Client: Which surface of the target, a DUF5133 domain-containing protein, does this nanobody cover?

Target: MIIPAEKELRSVLARFAQARIEHDVCPTGLTSRTLEDTTYTLCVMTGARTAEEALRTADALLEQYADRTSVSREDEALAA

Starting nanobody: EVQLLESGGGEVQPGGSLRLSCAASGFTISEDIMSWYRQAPGKQREWVSEILFSRTTNYAESVKGRFTISRDNAKNTLYLQMSSLRAEDTAVYYCAKFSFARPFGGGYHWGQGTLVTVKP

The two are predicted to dock like this:
């Protein structure tokens, strides 16, 4: 799996969150398709088969981006 | 049963700050996706921020850098720290829990909302 860029992942997560509420309030063909499209994009991006799995993977990836920053500050600690 | 109770809303001047709280009961806040949504008069409810399972956060572009979502797992409480408030932030703010349903869909549990008014 190719690790997605942080900005792209955050953008898809934001679109998914908005699509969820738009469909909840107004369940039409258009809002259903938007929700399905953002779900699919998130699943492809994370290598997941379901929205829940995709969100758990996204959570781990976001921590990984933050850990990458922390590891860079502490890279002198590795004995290697 | 799931209950969400928002508080902390009020009137504030432009550029001001408020902290919203959402006391949760009937579930463990850290095991779900928790979000803030808002609804201005005459507009549809819009996503503001969410905090994922572990602790990672995401924000709508309109609030990024001004709002901070957080939680206190010991108190089972979700927070939204709002700063640099603008007139367009005037809305009823809702705390929400999203639950996945198998095999499809899911749903929200909503609080009653807390009103934030930014007066010029």
């Amino acid at each position: 799996m190719i690790i997605p860029a942080e900005k792209e992942l955050r953008s898809v997560l934001a679109r998914f969150a908005q699509a969820r509420i738009e469909h909840d309030v107004c369940p039409t063909g258009l809002t259903s398709r938007t929700l399905e499209d953002t779900t699919y994009t998130l699943c492809v991006m994370t290598g997941a088969r379901t929205a829940e799995e995709a969100l758990r993977t996204a959570d781990a990836l976001l921590e990984q981006y933050a850990d990458r920053t922390s590891v860079s500050r502490e890279d002198e600690a590795l004995a290697a | 049963e799931v209950q969400l109770l928002e508080s902390g809303g009020g009137e504030v001047q432009p550029g001001g700050s408020l902290r919203l709280s959402c006391a949760a009961s009937g579930f463990t806040i850290s095991e779900d996706i928790m979000s803030w949504y808002r609804q201005a008069p005459g507009k549809q409810r819009e996503w503001v921020s969410e905090i994922l399972f572990s602790r990672t956060t995401n924000y709508a572009e309109s609030v990024k850098g001004r709002f901070t979502i957080s939680r206190d797992n010991a108190k089972n409480t979700l927070y939204l720290q709002m700063s640099s408030l603008r007139a367009e932030d005037t809305a009823v703010y809702y705390c929400a829990k999203f639950s996945f349903a198998r095999p499809f869909g899911g749903g929200y549990h909503w609080g009653q909302g807390t009103l934030v008014t930014v007066k010029p």

Consultant: It covers two helical stretches. One presents the target's Arg10, Arg20, Ile21 and Asp24, and the other its Leu55, Asp59, Leu62 and Glu63. Numbering is sequential along each chain and follows no antibody scheme. All structures and binding effects here are computed, not measured in a laboratory.

Client: What does the binder mutation I33Y do?

Consultant: Ile33, in CDR1, rests against the target's Leu55. Tyrosine is computed to be favorable, and this variant becomes the current lead. Tyr33 keeps that contact, while binder Glu50 loses its salt bridge to target Arg20 and binder Phe100 leaves target Ala51. The larger ring may fill the space better, but the contacts don't explain the gain.

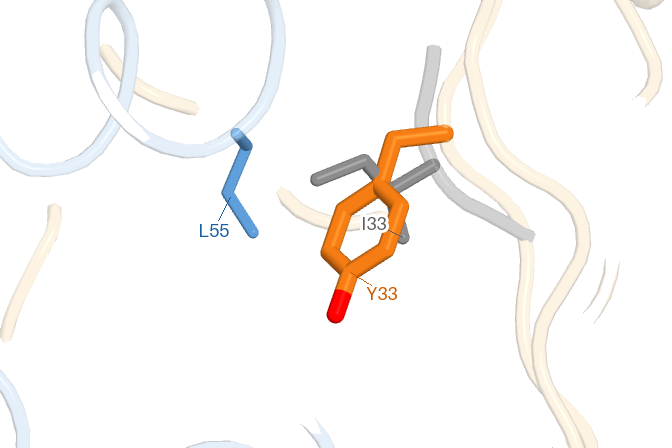
I33Y beside target Leu55, with the old side chain gray, the new one orange and the target's residues blue. Dashes in these pictures mark polar contacts in a single prediction; only those that persist from model to model count as bonds in the text.

Client: And S54R, in CDR2?

Consultant: Ser54 hydrogen-bonds to the target's Asp59 and Glu63. This mutation is computed to be favorable and joins I33Y in the current lead. Arg54 keeps the backbone bond to Asp59 and forms a salt bridge with Glu63, so positive charge probably suits this acidic patch. Elsewhere, binder Tyr33 gains a hydrogen bond to target Arg20, while binder Tyr37 loses one to target Ala17.

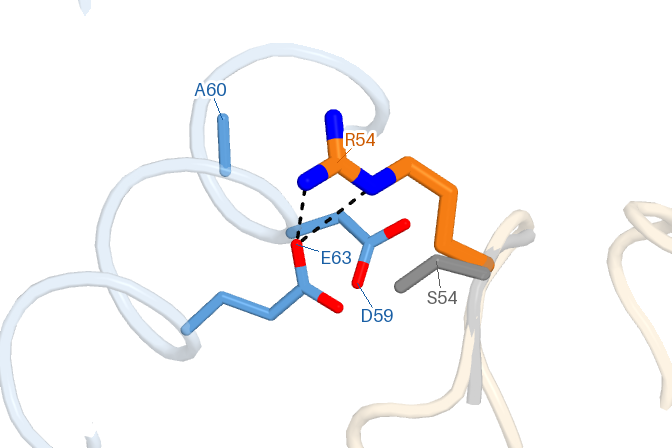
S54R with target Asp59, Ala60 and Glu63.

Client: How about Y108W, in CDR3?

Consultant: Tyr108 lies against the target's Arg20, Ile21 and Asp24, hydrogen-bonding to Arg20 and the Ile21 backbone. Against the current lead, tryptophan is computed to be strongly unfavorable. It retains only packing with Arg20, and binder Tyr33 loses hold of that residue. The bulkier ring, lacking a hydroxyl, apparently cannot reproduce tyrosine's fit.

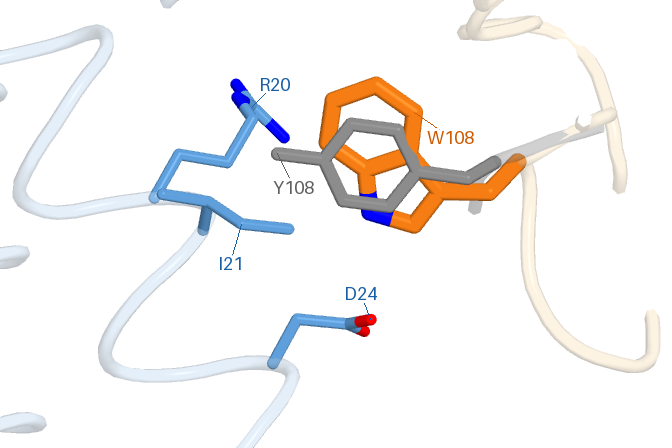
Y108W with target Arg20, Ile21 and Asp24.

Client: What happens with E50D?

Consultant: In the current lead, Glu50 of CDR2 only grazes the target's Leu13 and Ala17. Shortening it is computed to be very unfavorable. Asp50 just brushes Ala17, while hydrogen bonds disappear between binder Asn58 and the target's Arg10 backbone, and between binder Tyr108 and target Arg20. Its own contacts don't account for the cost, though glutamate may help position other binder residues.

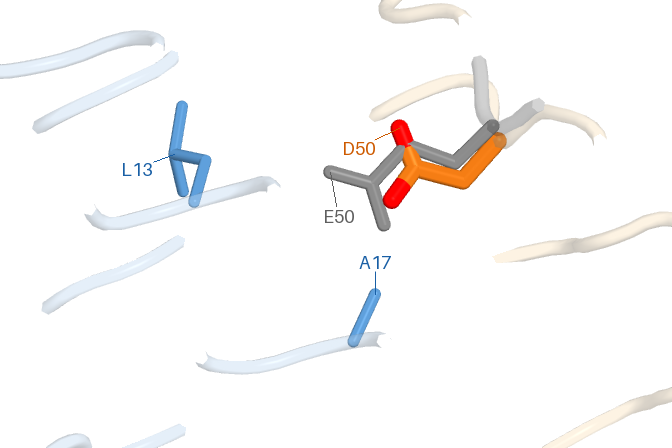
E50D with target Leu13 and Ala17.

Client: T56S removes a methyl group in CDR2. How does it fare?

Consultant: Thr56 hydrogen-bonds to the target's Asp59 and also touches Leu62 and Glu63. Serine is computed to be favorable, so the current lead now carries I33Y, S54R and T56S. Ser56 gives up Glu63 but keeps the other contacts and adds a hydrogen bond to the Asp59 backbone. Losing the methyl may let it settle closer to the helix.

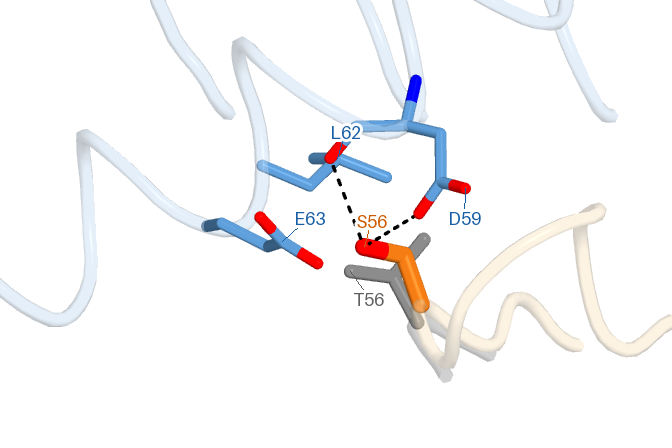
T56S with target Asp59, Leu62 and Glu63.

Client: What about Y108D?

Consultant: This puts an acid in place of the ring spanning the target's Arg20, Ile21 and Asp24. The variant is computed to be unfavorable. Asp108 forms a salt bridge with Arg20 but sits near the negative Asp24, and binder Tyr33 parts from Arg20. Repulsion and the missing ring probably outweigh the new charge pair.

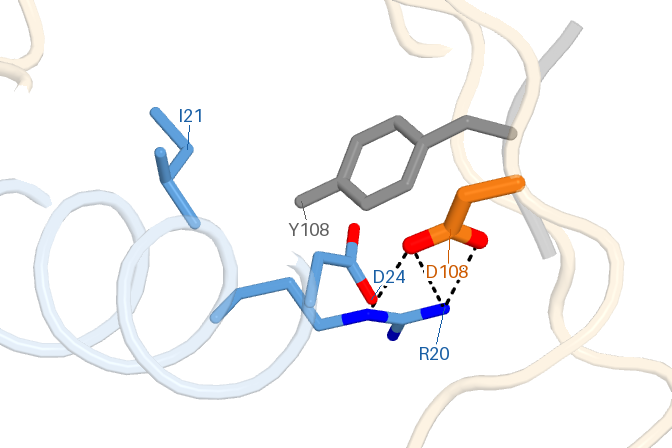
Y108D with target Arg20, Ile21 and Asp24.

Client: And N58Q, in CDR2?

Consultant: Asn58 hydrogen-bonds to both the backbone and side chain of the target's Arg10. Lengthening it is computed to be sharply unfavorable. Gln58 touches target Arg10 and Leu13 but makes neither bond, which suggests that the extra methylene carries the amide out of position.

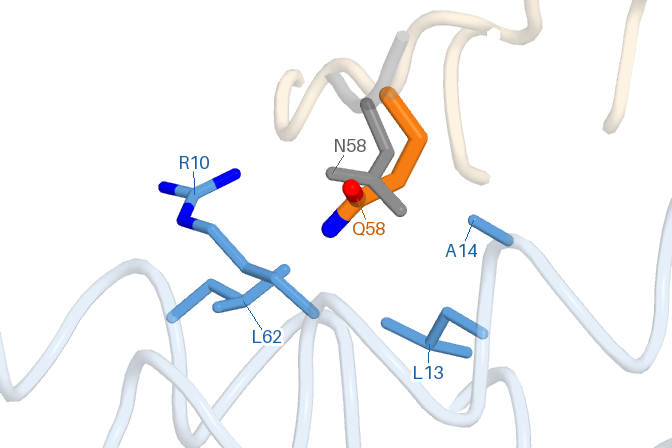
N58Q with target Arg10, Leu13, Ala14 and Leu62.

Client: How does R55H compare with the current lead?

Consultant: The binder's Arg55, in CDR2, makes a salt bridge with the target's Glu63. Histidine there is computed to be unfavorable. It still touches Glu63, but the bridge is gone, likely because histidine is shorter and mostly uncharged at neutral pH.

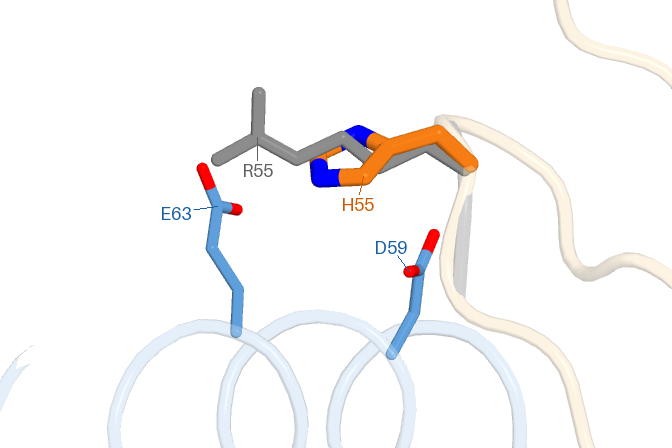
R55H with target Asp59 and Glu63.

Client: What does L52V do?

Consultant: The binder's Leu52, also in CDR2, nestles against the target's Ala58 and Asp59. The computed effect is strongly unfavorable. Val52 reaches only Asp59, and binder Tyr33 and Tyr108 both lose their hydrogen bonds to target Arg20. Leucine's length may help seat the nanobody across both helices.

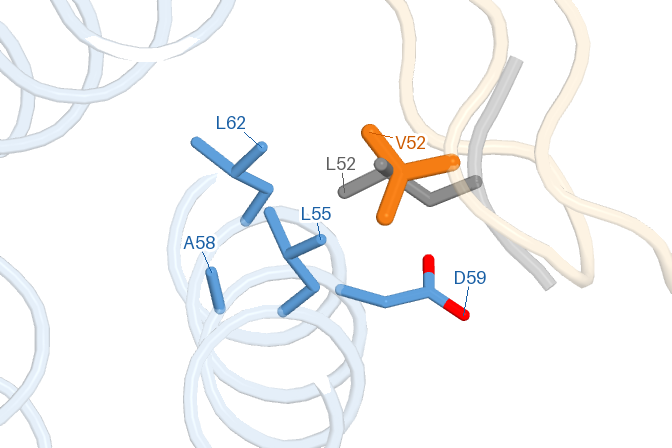
L52V with target Leu55, Ala58, Asp59 and Leu62.

Client: And next door, F53Q?

Consultant: Phe53 lies on the target's Leu55 and Arg56. Glutamine is computed to be highly unfavorable. Its backbone hydrogen-bonds to target Asp59, but the ring's contacts vanish. A flexible polar side chain seems a poor cover for leucine and the hydrocarbon part of arginine.

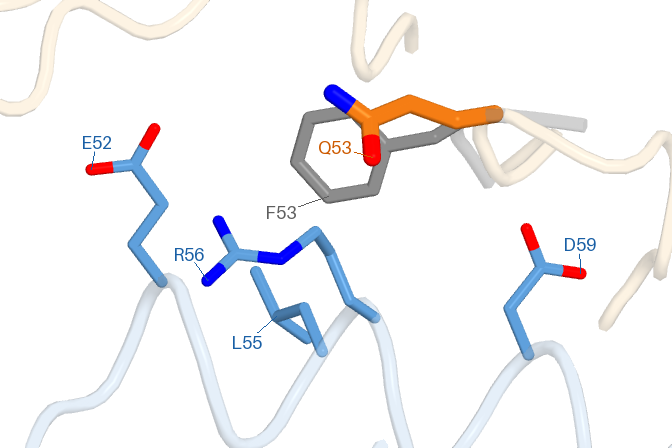
F53Q with target Glu52, Leu55, Arg56 and Asp59.

Client: What about F100T, in CDR3?

Consultant: Phe100 covers the target's Ala51, Glu52 and Leu55. This variant is computed to be unfavorable. Thr100 adds a backbone-to-backbone hydrogen bond with Glu52 but loses Ala51, and binder Tyr108 loses its hydrogen bonds to target Arg20 and Ile21. New contacts elsewhere, including a salt bridge from binder Arg55 to target Asp67, apparently don't make up for those losses.

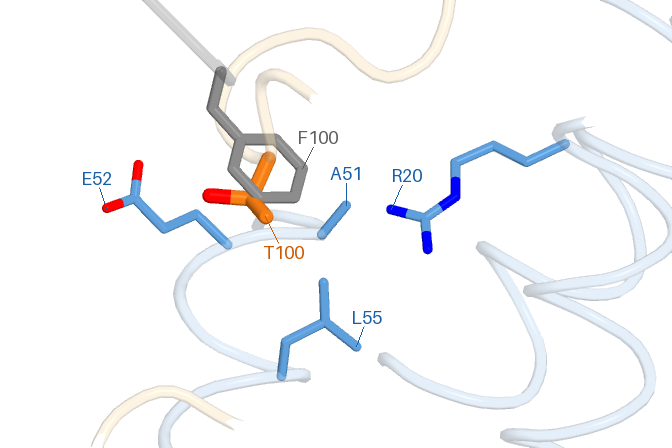
F100T with target Arg20, Ala51, Glu52 and Leu55.

Client: How does T57A turn out?

Consultant: Thr57, in CDR2, hydrogen-bonds to the target's Arg10 through its own backbone. Trimming it to alanine is computed to be unfavorable. That bond survives, although binder Tyr108 loses its bond to the target's Ile21 backbone. The local contacts offer no explanation.

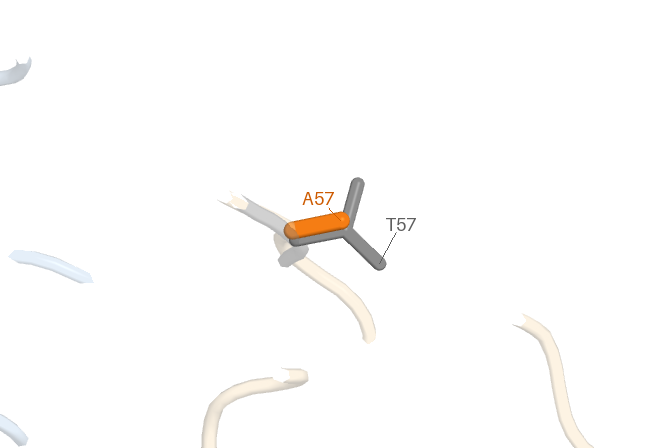
T57A, with no target residue close enough to be drawn.

Client: And S56K?

Consultant: The binder's Ser56 hydrogen-bonds to the target's Asp59 and touches Leu62. Lysine is computed to be very unfavorable. No reliable arrangement of the complex emerges, so its contacts can't be described. Since serine also outperforms threonine, the site may simply be too tight for a long side chain, even a positive one near acids.

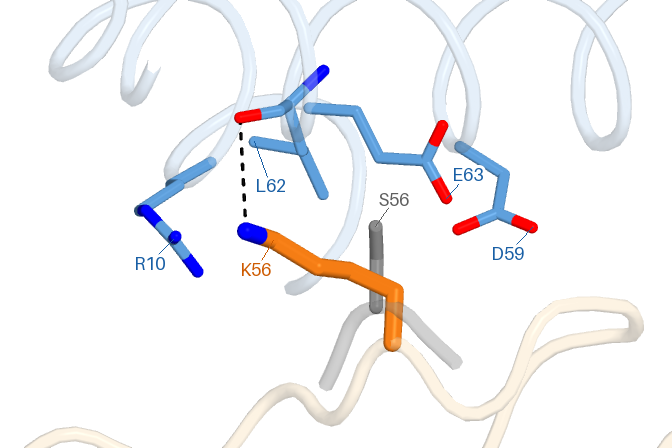
S56K with target Arg10, Asp59, Leu62 and Glu63.

Client: What happens with Y108T?

Consultant: The binder's Tyr108 bonds to target Arg20 and Ile21 while leaning on Asp24. The change to threonine is computed to be unfavorable. Thr108 makes only a hydrogen bond to Asp24. A hydroxyl alone seems insufficient without the ring's reach and packing surface.

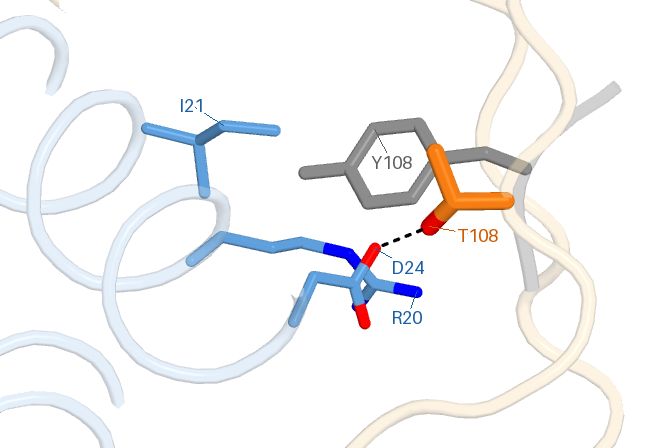
Y108T with target Arg20, Ile21 and Asp24.

Client: How about T57F?

Consultant: The binder's Thr57 meets the target only through its backbone bond to Arg10. Phenylalanine here is computed to be unfavorable. The contacts are unchanged, so they don't explain it. With alanine also falling short, threonine may be supporting the local backbone shape, as beta-branched residues often do in strands.

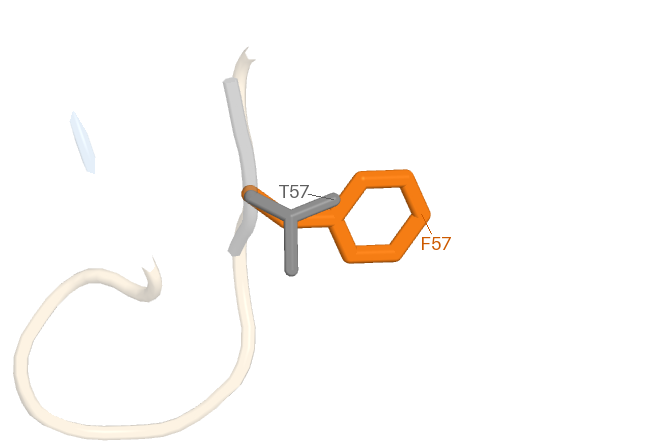
T57F, with no target residue near enough to be shown.

Client: And F53P?

Consultant: This replaces the binder ring that rests on the target's Leu55 and Arg56. Proline is computed to be strongly unfavorable. Pro53 merely skims target Asp59, and binder Tyr33 and Tyr108 lose hydrogen bonds to target Arg20 and Ile21, respectively. As with glutamine, lost ring packing is the likely cause, and proline may also strain the loop.

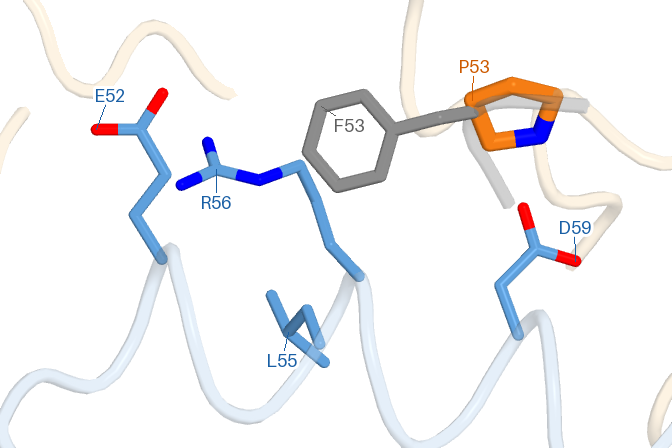
F53P with target Glu52, Leu55, Arg56 and Asp59.

Client: Which variant ranks highest overall?

Consultant: The one carrying I33Y, S54R and T56S. Its predicted binding is far more favorable than the starting nanobody's, and its interface is modelled with confidence.

Its sequence: EVQLLESGGGEVQPGGSLRLSCAASGFTISEDYMSWYRQAPGKQREWVSEILFRRSTNYAESVKGRFTISRDNAKNTLYLQMSSLRAEDTAVYYCAKFSFARPFGGGYHWGQGTLVTVKP

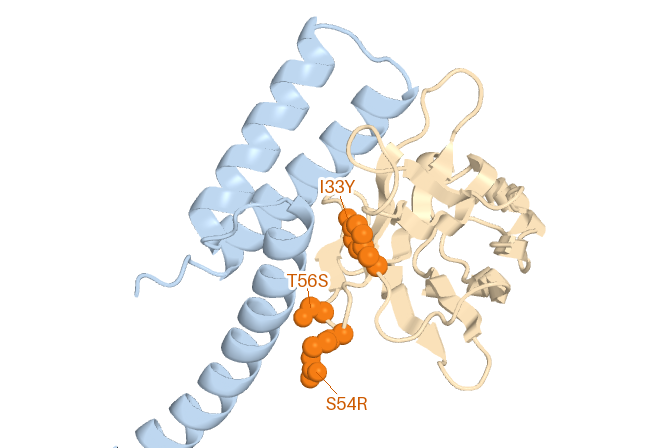
The whole final complex, with the target pale blue, the binder pale orange and the side chains changed by I33Y, S54R and T56S as orange spheres.

Client: So what does this target want from a binder?

Consultant: Around the target's acidic Asp59 and Glu63, the predictions favor arginines at binder positions 54 and 55 and a small, hydrogen-bonding serine at 56. Around the target's Leu55 and Ala58, they favor large nonpolar or aromatic side chains: binder Tyr33, Leu52, Phe53 and Phe100. On the other helix, they favor precisely placed hydrogen bonds, from binder Asn58 to target Arg10 and from binder Tyr33 and Tyr108 to target Arg20. The binder's framework residues Tyr37, Trp47 and Trp110 also rest on that helix, though no variant tests them.

The predictions also favor keeping binder Glu50 and Thr57, although their side chains hardly meet the target. In the binder, they argue against lysine at 56, removing the rings at 53 or 100, and replacing Tyr108. Even conservative-looking mutations call for caution, since E50D, L52V, N58Q and Y108W all carry large predicted costs.